# Antibody variants against Synechocystis 1,4-dihydroxy-2-naphthoyl-CoA hydrolase

This site on 1,4-dihydroxy-2-naphthoyl-CoA hydrolase from Synechocystis posed a problem of mixed chemistry. Its strands, loops and helices presented charged and hydroxyl-bearing side chains among hydrophobic ones, so an antibody Fv had to cover nonpolar surface while replacing the hydrogen bonds that polar groups make with water. All structures and binding effects described here were computed, and none was measured.

Target sequence: MGTFTYERQVYLADTDGAGVVYFNQFLQMCHEAYESWLSSEHLSLQNIISVGDFALPLVHASIDFFAPAHCGDRLLVNLTITQASAHRFCCDYEISQAESAQLLARAQTHHVCIALPERKKAPLPQPWQTAICDLDHP

Starting Fv: VH: QVQLVQSGAEVKKPGSSVKVSCKASGYTFTNSNLHWVRQAPGQGLEWIGVIILNLDTAAYNQKFKGRATITADKSTSTAYMELSSLRSEDTAVYYCARTYQYSRDPGDRRTVWGQGTLVTVSS VL: QIQLTQSPSSLSASVGDRVTITCSASSSVFYIYWYQQKPGKAPKAWIYKTNKLESGVPSRFSGSGSGTDYTLTISSLQPEDFATYYCQQGQPANVTFGGGTKVEIK

This is the structural model for those sequences.
């Protein structure tokens, strides 16, 4: 199984008054990993928005928490993507401490491809199918 | 073809250290996570840790933190696992295993195990 | 740390039997990987991403499950299927293995 791994240091701004990363910041880190993967595939969200012929709205997000992270921690965000249908893909995230391998959180997001301006479900464009296949093809 | 070849068997005294090597071939070395897994006689598989080569970052099972060190030499496509302060219960076959780490460069995605290295710790 | 409990720890079955091995996780996981190991040999990757067969794995093997409960099934046991099977979760970090299930041909 192949993954895309994003290394992320926890900064003070990521933490709450108790000194731990708040749950929404874990989801932000997951999104950073997703955009980092897209950048590595030359599939920028900026370009998708500017062309405007399709969109990839998020239709589901979930997160489970196992342990806290603190300012100064180095984290690994592991991204795996599965194409669930011609129109849908799922991003699976595991966040762990870099050195200890301690699992901190698991998150999942579901994305659906729609054609614009009609806003009808559409097949994922070929470059997206290729990028997903590159990440997790057997 | 993707291949992992490990160093030969070792006999060690308690309190010493061992360093096992794992030479990779047949793929772009940095397209990989290199894991170390051990198996004591008659026992199951126990994960020691991993090096994520494109990040130069190692992560360890808490049980081995402070005793295990995982490194790699990219110029020779070789990973190493060093285990210090050896005890008799560290007697095991030590395996390296490769899993695919995403990279822009095309490469083999298969999970492959090395042949194993027997480390015996005895007085 | 996610703990994986395999059941049974060992079993004996006849050629042609349907064999089911379970792997239970202490909390929800995304995927389970299965490895086959024959005595004196390194483990082999067998099933990845819960239900996908590695290249060269016979179609009599299948994997299924979600959440915390996963299975490996052999629809008609063959003599060459004598081995120990391990489940595994996590990649690249926080990896854990099940305790293994030894399958013996009776």
């Amino acid at each position: 199984m192949g993954t895309f791994t994003y290394e992320r240091q926890v900064y003070l701004a990521d933490t709450d008054g108790a000194g731990v990363v708040y749950f929404n910041q874990f989801l932000q880190m997951c999104h950073e990993a997703y955009e980092s993967w897209l950048s590595s595939e030359h599939l920028s969200l900026q370009n998708i928005i500017s062309v405007g012929d399709f969109a990839l709205p998020l239709v589901h997000a979930s997160i489970d928490f196992f342990a806290p992270a603190h300012c100064g921690d180095r984290l690994l965000v592991n991204l795996t993507i599965t194409q669930a249908s011609a129109h849908r893909f799922c991003c699976d995230y595991e966040i762990s401490q870099a050195e200890s391998a301690q699992l901190l959180a698991r998150a999942q997001t579901h994305h659906v491809c729609i054609a614009l301006p009609e806003r009808k479900k559409a097949p994922l464009p070929q470059p997206w199918q290729t990028a997903i296949c590159d990440l997790d093809h057997p | 073809q993707v291949q992992l070849v490990q160093s030969g068997a070792e006999v060690k005294k308690p309190g010493s250290s061992v360093k096992v090597s794992c030479k990779a071939s047949g793929y772009t070395f940095t397209n990989s996570n290199l894991h170390w897994v051990r198996q004591a006689p008659g026992q199951g598989l126990e994960w020691i840790g991993v090096i994520i080569l494109n990040l130069d970052t190692a992560a360890y099972n808490q049980k081995f933190k402070g005793r295990a060190t995982i490194t790699a030499d990219k110029s020779t496509s070789t990973a190493y696992m060093e285990l210090s302060s050896l005890r008799s219960e560290d007697t095991a076959v030590y395996y390296c295993a490769r899993t695919y780490q995403y990279s822009r460069d095309p490469g083999d995605r298969r999970t492959v195990w090395g042949q194993g290295t027997l480390v015996t710790v005895s007085s | 740390q996610i703990q994986l409990t395999q059941s049974p720890s060992s079993l004996s079955a006849s050629v042609g039997d349907r064999v089911t091995i379970t792997c239970s996780a202490s909390s929800s996981v995304f995927y389970i990987y299965w490895y086959q190991q024959k005595p004196g040999k390194a483990p082999k990757a067998w099933i990845y991403k819960t239900n996908k067969l590695e290249s060269g794995v016979p179609s009599r093997f299948s994997g299924s499950g979600s959440g915390t409960d996963y299975t490996l099934t052999i629809s008609s046991l063959q003599p060459e299927d004598f081995a120990t099977y391990y489940c595994q979760q996590g990649q690249p970090a926080n990896v854990t293995f099940g305790g293994g299930t030894k399958v013996e041909i009776k």

HC and LC mark residues of the binder's heavy and light chains, numbered sequentially along each chain. Each step was compared with the working design, the best variant up to that point.

## CDR-L3 and CDR-H2 at the strands

In step 1, LC N94Q ranked lower than the starting design. The CDR-L3 asparagine had only brushed target E94, A101 and L103, and the glutamine variant could not be placed reliably. Such light contacts did not explain the cost of a longer amide.

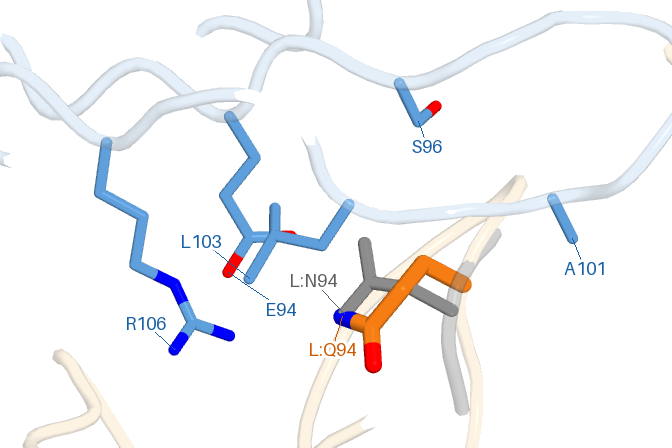
LC N94Q is shown with the old side chain in gray, the new one in orange, and target E94, S96, A101, L103 and R106 in blue. Dashes in these pictures mark polar contacts in a single prediction; the text goes by what most predictions agree on, which may be fewer bonds.

Step 2, HC I52L, was predicted to weaken binding greatly. The CDR-H2 isoleucine had grazed target T5 and L76, while leucine gave no dependable structure. Since the two are isomers, shape probably mattered, perhaps through the support a beta-branched residue gave its own loop.

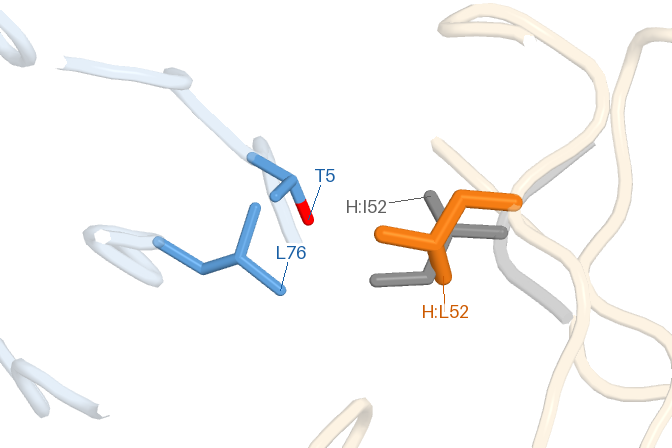
HC I52L is shown beside target T5 and L76.

## CDR-H3 between the N-terminal strand and the helices

HC R104T, in step 3, was predicted to destabilize the complex. Arginine had rested against target H42 and hydrogen-bonded to it. Threonine's position was uncertain, but it may have been too short to reach that surface.

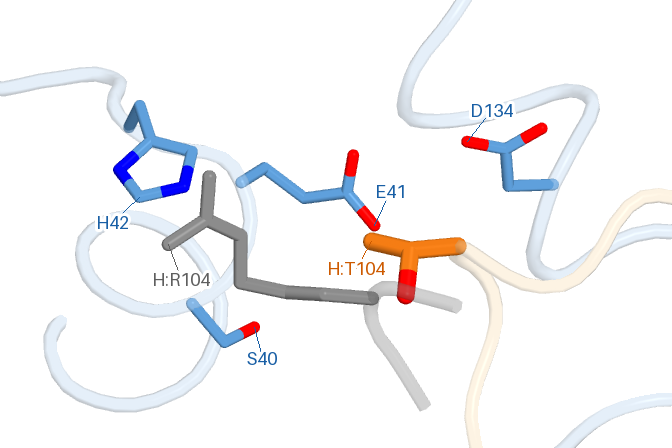
HC R104T appears with target S40, E41, H42 and D134.

With HC Q101D, step 4 gave a variant expected to be a weaker binder. Glutamine had hydrogen-bonded to both the backbone and side chain of target T5. No reliable geometry emerged for aspartate, which added a charge and shortened the side chain at once, leaving either as a possible cause.

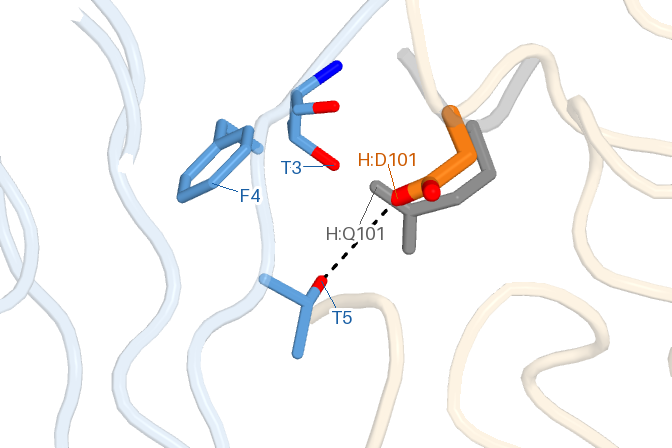
HC Q101D is drawn against target T3, F4 and T5.

Step 5, HC Y102F, ranked lower. Tyrosine had nestled among target F4, W37, E41, D134 and L135, paired its backbone with target T3, and hydrogen-bonded to target E41. Phenylalanine's contacts could not be assigned, but it differs only in lacking the hydroxyl, suggesting that the bond to the glutamate mattered.

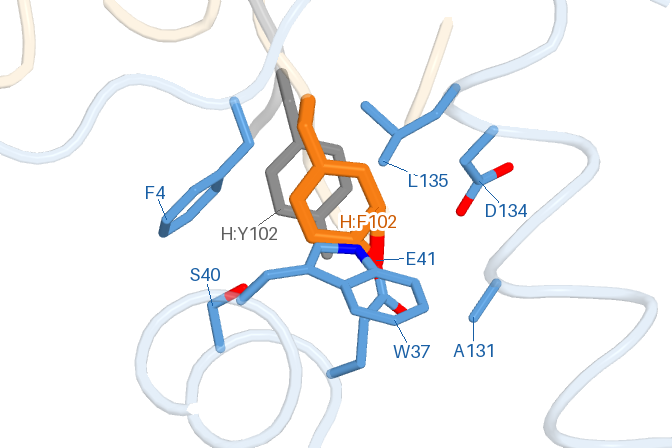
HC Y102F is shown among target F4, W37, E41, D134 and L135.

In step 6, HC Y102R made the Fv less likely to bind, by the model. Arginine could in principle pair with target E41, although the predicted arrangement was too uncertain to show this. Taken with step 5, the result suggested that the pocket suited an aromatic ring and a hydroxyl together.

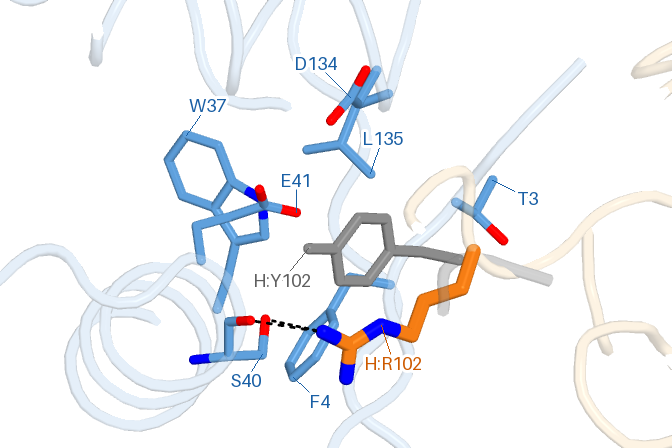
HC Y102R appears with target T3, F4, W37, E41, D134 and L135.

Step 7 combined HC I52N/Y100T and ranked far lower. Besides replacing the isoleucine near target T5 and L76, it removed a tyrosine that had lain against target G2 and paired its backbone with target T3. Lost hydrophobic bulk was a plausible cause, but no trustworthy complex emerged, and neither change could be blamed alone.

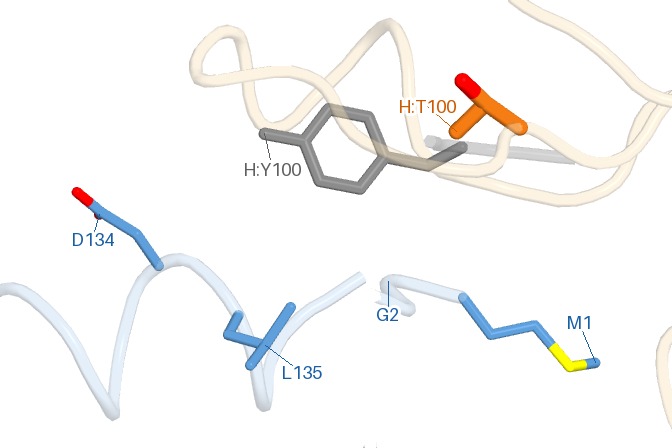
HC Y100T is drawn with target M1, G2, D134 and L135.

## CDR-L2 and CDR-H2 at acidic patches

LC K49T, step 8, was predicted to weaken binding. The CDR-L2 lysine had made a hydrogen bond to target T82 and a salt bridge with target D136. Threonine was not placed with confidence, but it lacks the charge for that bridge and probably lacked the reach to span both partners.

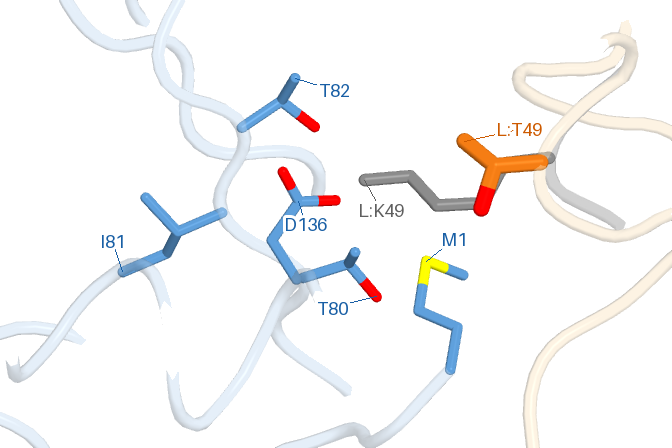
LC K49T is shown near target M1, T80, T82 and D136.

Step 9, HC T57R/A59N, was predicted to destabilize the complex severely. In CDR-H2, threonine had hydrogen-bonded to target E7, while alanine had skimmed target A98, E99 and A101. Either larger residue might have crowded this surface, though no dependable structure showed it. The starting Fv remained the working design.

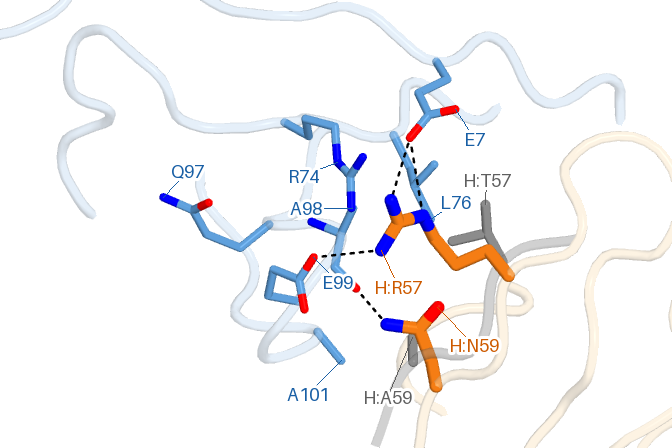
HC T57R/A59N appears with target E7, R74, L76, A98, E99 and A101.

## CDR-H2 and CDR-L3 around the target's N-terminus

Step 10, HC N54R/LC Q91L, ranked higher and became the working design. The CDR-H2 asparagine had made no consistent contact, whereas arginine lay against target F4 and hydrogen-bonded to the backbone of target T5. In CDR-L3, leucine kept glutamine's contact with target M1. Elsewhere, HC R109 lost its hydrogen bond to the backbone of target D134. Arginine's reach and leucine's nonpolar match to methionine were both plausible benefits, but neither was tested alone.

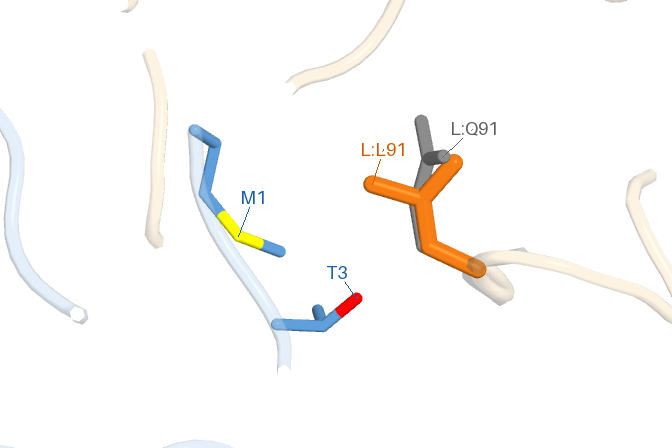
LC Q91L is shown beside target M1 and T3.

In step 11, LC G90K left the Fv much less likely to bind, by the model. Glycine had made only glancing contact with target E94, and the lysine variant had no well-defined placement. A positive charge might seem suited to that glutamate, but the loop may have needed glycine's small size or backbone freedom.

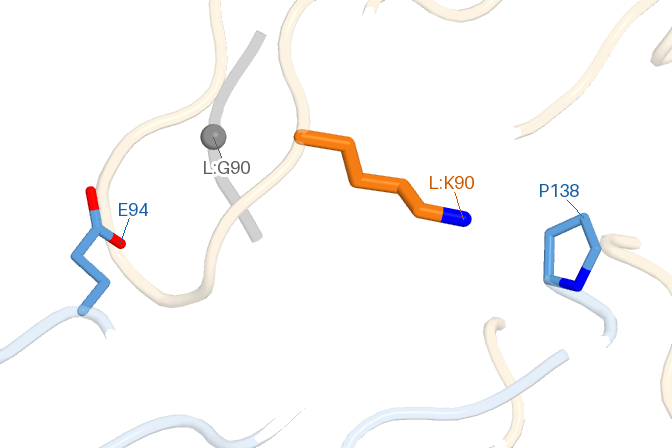
LC G90K is drawn with target E94 and P138.

## The helical rim and the CDR-L1 patch

HC R104L/R110K, step 12, ranked about level with the working design and was not kept. HC R104 had contacted target E41 and H42 and hydrogen-bonded to the glutamate's backbone. Leucine instead leaned on target E41 and A131, bonding to the glutamate through its own backbone. HC K110 touched target H137 more lightly than arginine had, and LC Y31 lost contact with target T80. Set against step 3, this suggested that packing mattered more than charge at HC 104, although the paired change blurred the comparison.

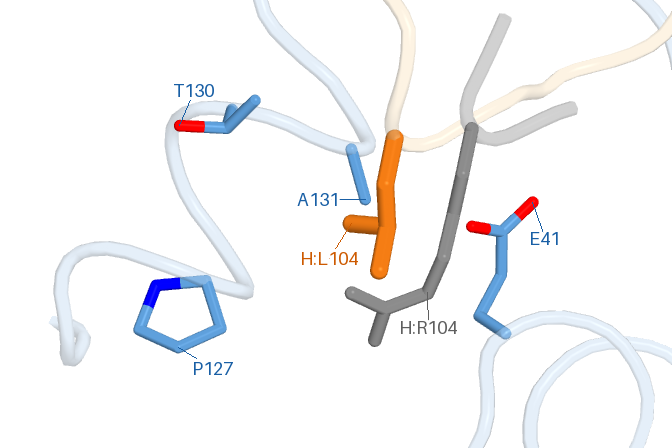
HC R104L is shown with target E41, P127, T130 and A131, with the old binder laid onto the new pose.

Step 13, LC F30D, was expected to give a far weaker binder. The CDR-L1 phenylalanine had spread across target D92, E94, R106 and Q108. Aspartate's contacts were uncertain, but it presumably gave up that broad packing and brought a negative charge close to the target's carboxylates.

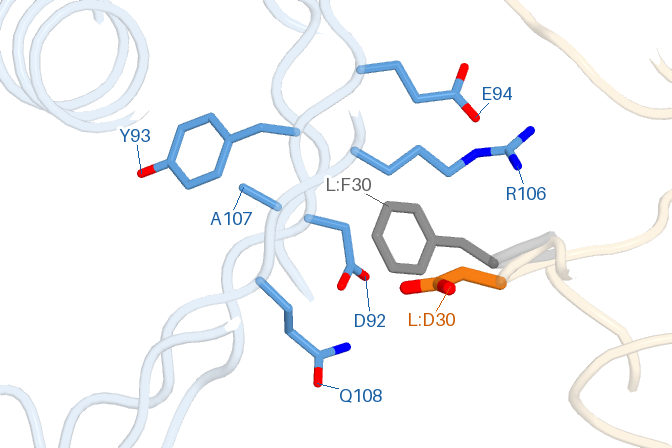
LC F30D is shown with target D92, E94, R106 and Q108, with the variant laid onto the earlier design's pose.

## CDR-H3 and CDR-L3 along the strands

In step 14, HC Q101E was predicted to strengthen binding and was carried forward. Glutamate retained glutamine's packing against target F4 and its hydrogen bonds to the backbone and side chain of target T5. It also hydrogen-bonded to target T3 and packed against target T5. Elsewhere, LC L91 gained contact with target T80 as LC Y31 lost it, and HC R109 lost contact with target P138.

Because aspartate had ranked lower here, albeit in the starting design, charge alone seemed insufficient. A carboxylate probably helped only when the side chain was long enough to engage the threonines.

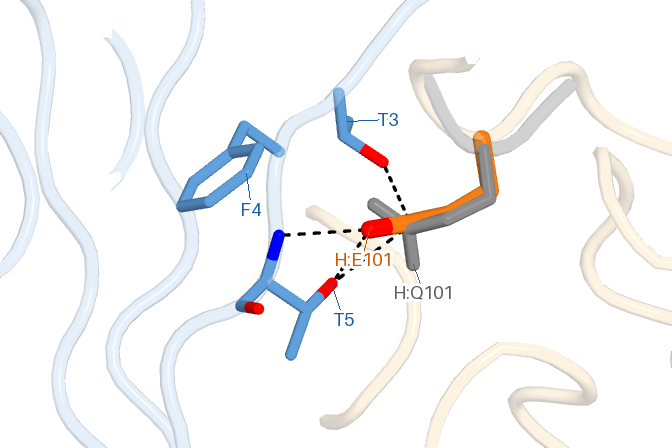
HC Q101E appears alongside target T3, F4 and T5.

LC A93V, step 15, was predicted to stabilize the complex and joined the working design. Alanine had sat against target L76, whereas valine lightly touched target L76, N78, S96 and A101. HC Y100 gained a hydrogen bond to the backbone of target D134. However, HC E101 lost its packing against target T5, HC Y102 its bond to the backbone of target S40, and HC R109 its salt bridge with target D134. These mixed shifts did not clearly explain the gain.

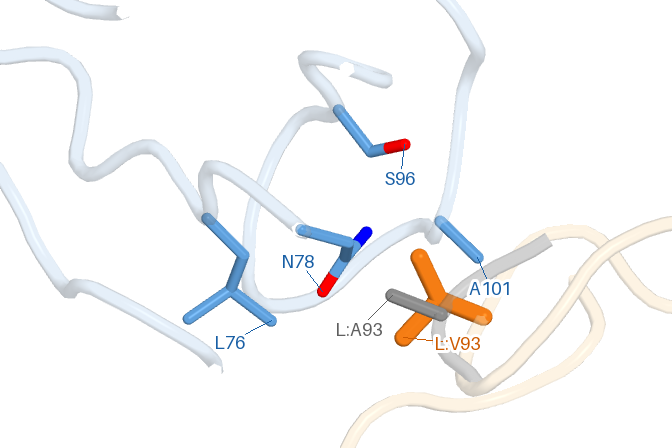
LC A93V is drawn among target L76, N78, S96 and A101.

Step 16, HC E101Q/Y102R, ranked far lower and was discarded. Glutamine only brushed target G2 through T5 and L135, without glutamate's hydrogen bonds. Arginine formed a salt bridge with target E41 but gave up tyrosine's extensive packing and its backbone pairing with target T3. Salt bridges also appeared from HC R109 to target D134 and from LC K52 to target D136, and LC L91 regained target M1. Meanwhile, HC R104, HC P106 and LC P92 lost their packing against target H42, D134 and T3, respectively.

The added ion pairs apparently could not replace a close fit. Steps 6 and 14 suggested that both changes contributed, although their shares were unknown.

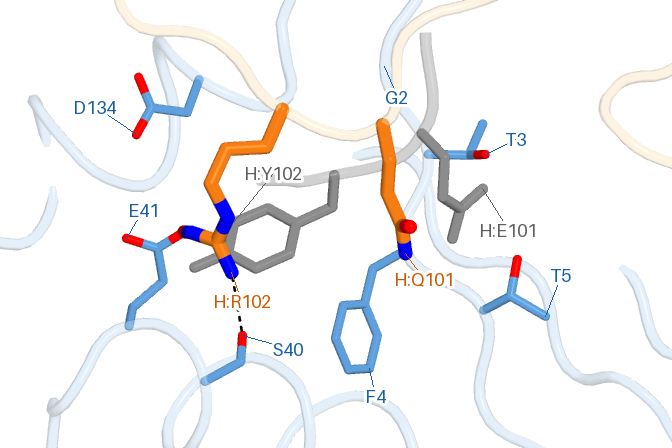
HC E101Q/Y102R is shown with target T3, F4, T5, S40, E41 and D134.

## The whole interface

The best design was the one from step 15, carrying HC N54R/Q101E and LC Q91L/A93V. It ranked far higher than the start, and its interface was predicted with confidence.

Final Fv: VH: QVQLVQSGAEVKKPGSSVKVSCKASGYTFTNSNLHWVRQAPGQGLEWIGVIILRLDTAAYNQKFKGRATITADKSTSTAYMELSSLRSEDTAVYYCARTYEYSRDPGDRRTVWGQGTLVTVSS VL: QIQLTQSPSSLSASVGDRVTITCSASSSVFYIYWYQQKPGKAPKAWIYKTNKLESGVPSRFSGSGSGTDYTLTISSLQPEDFATYYCQQGLPVNVTFGGGTKVEIK

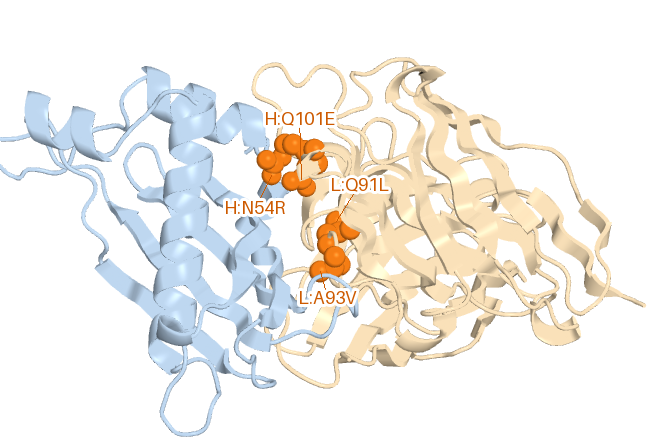
The whole final complex is shown with the target in pale blue, the binder in pale orange, and side chains that differ from the start as orange spheres.

The predictions favored a binder that engaged the target's N-terminal strand through both backbone and side chains. That meant tyrosine at HC 102, with its ring against target F4, W37 and L135 and its hydroxyl toward target E41, and glutamate at HC 101 to reach target T3 and T5. On the light chain, they favored an aromatic ring at LC 30 and a long cation at LC 49, facing target D136. HC R54 and LC L91 were supported only as a pair, valine was preferred to alanine at LC 93, and HC 104 appeared to accept arginine or leucine more readily than threonine.

The predictions disfavored shortening HC 101, trading the ring at HC 102 or LC 30 for a charge, and enlarging HC T57 and A59 together. They also favored keeping HC I52, LC G90 and LC N94, where every replacement tried ranked lower despite the sparse contacts of the original residues.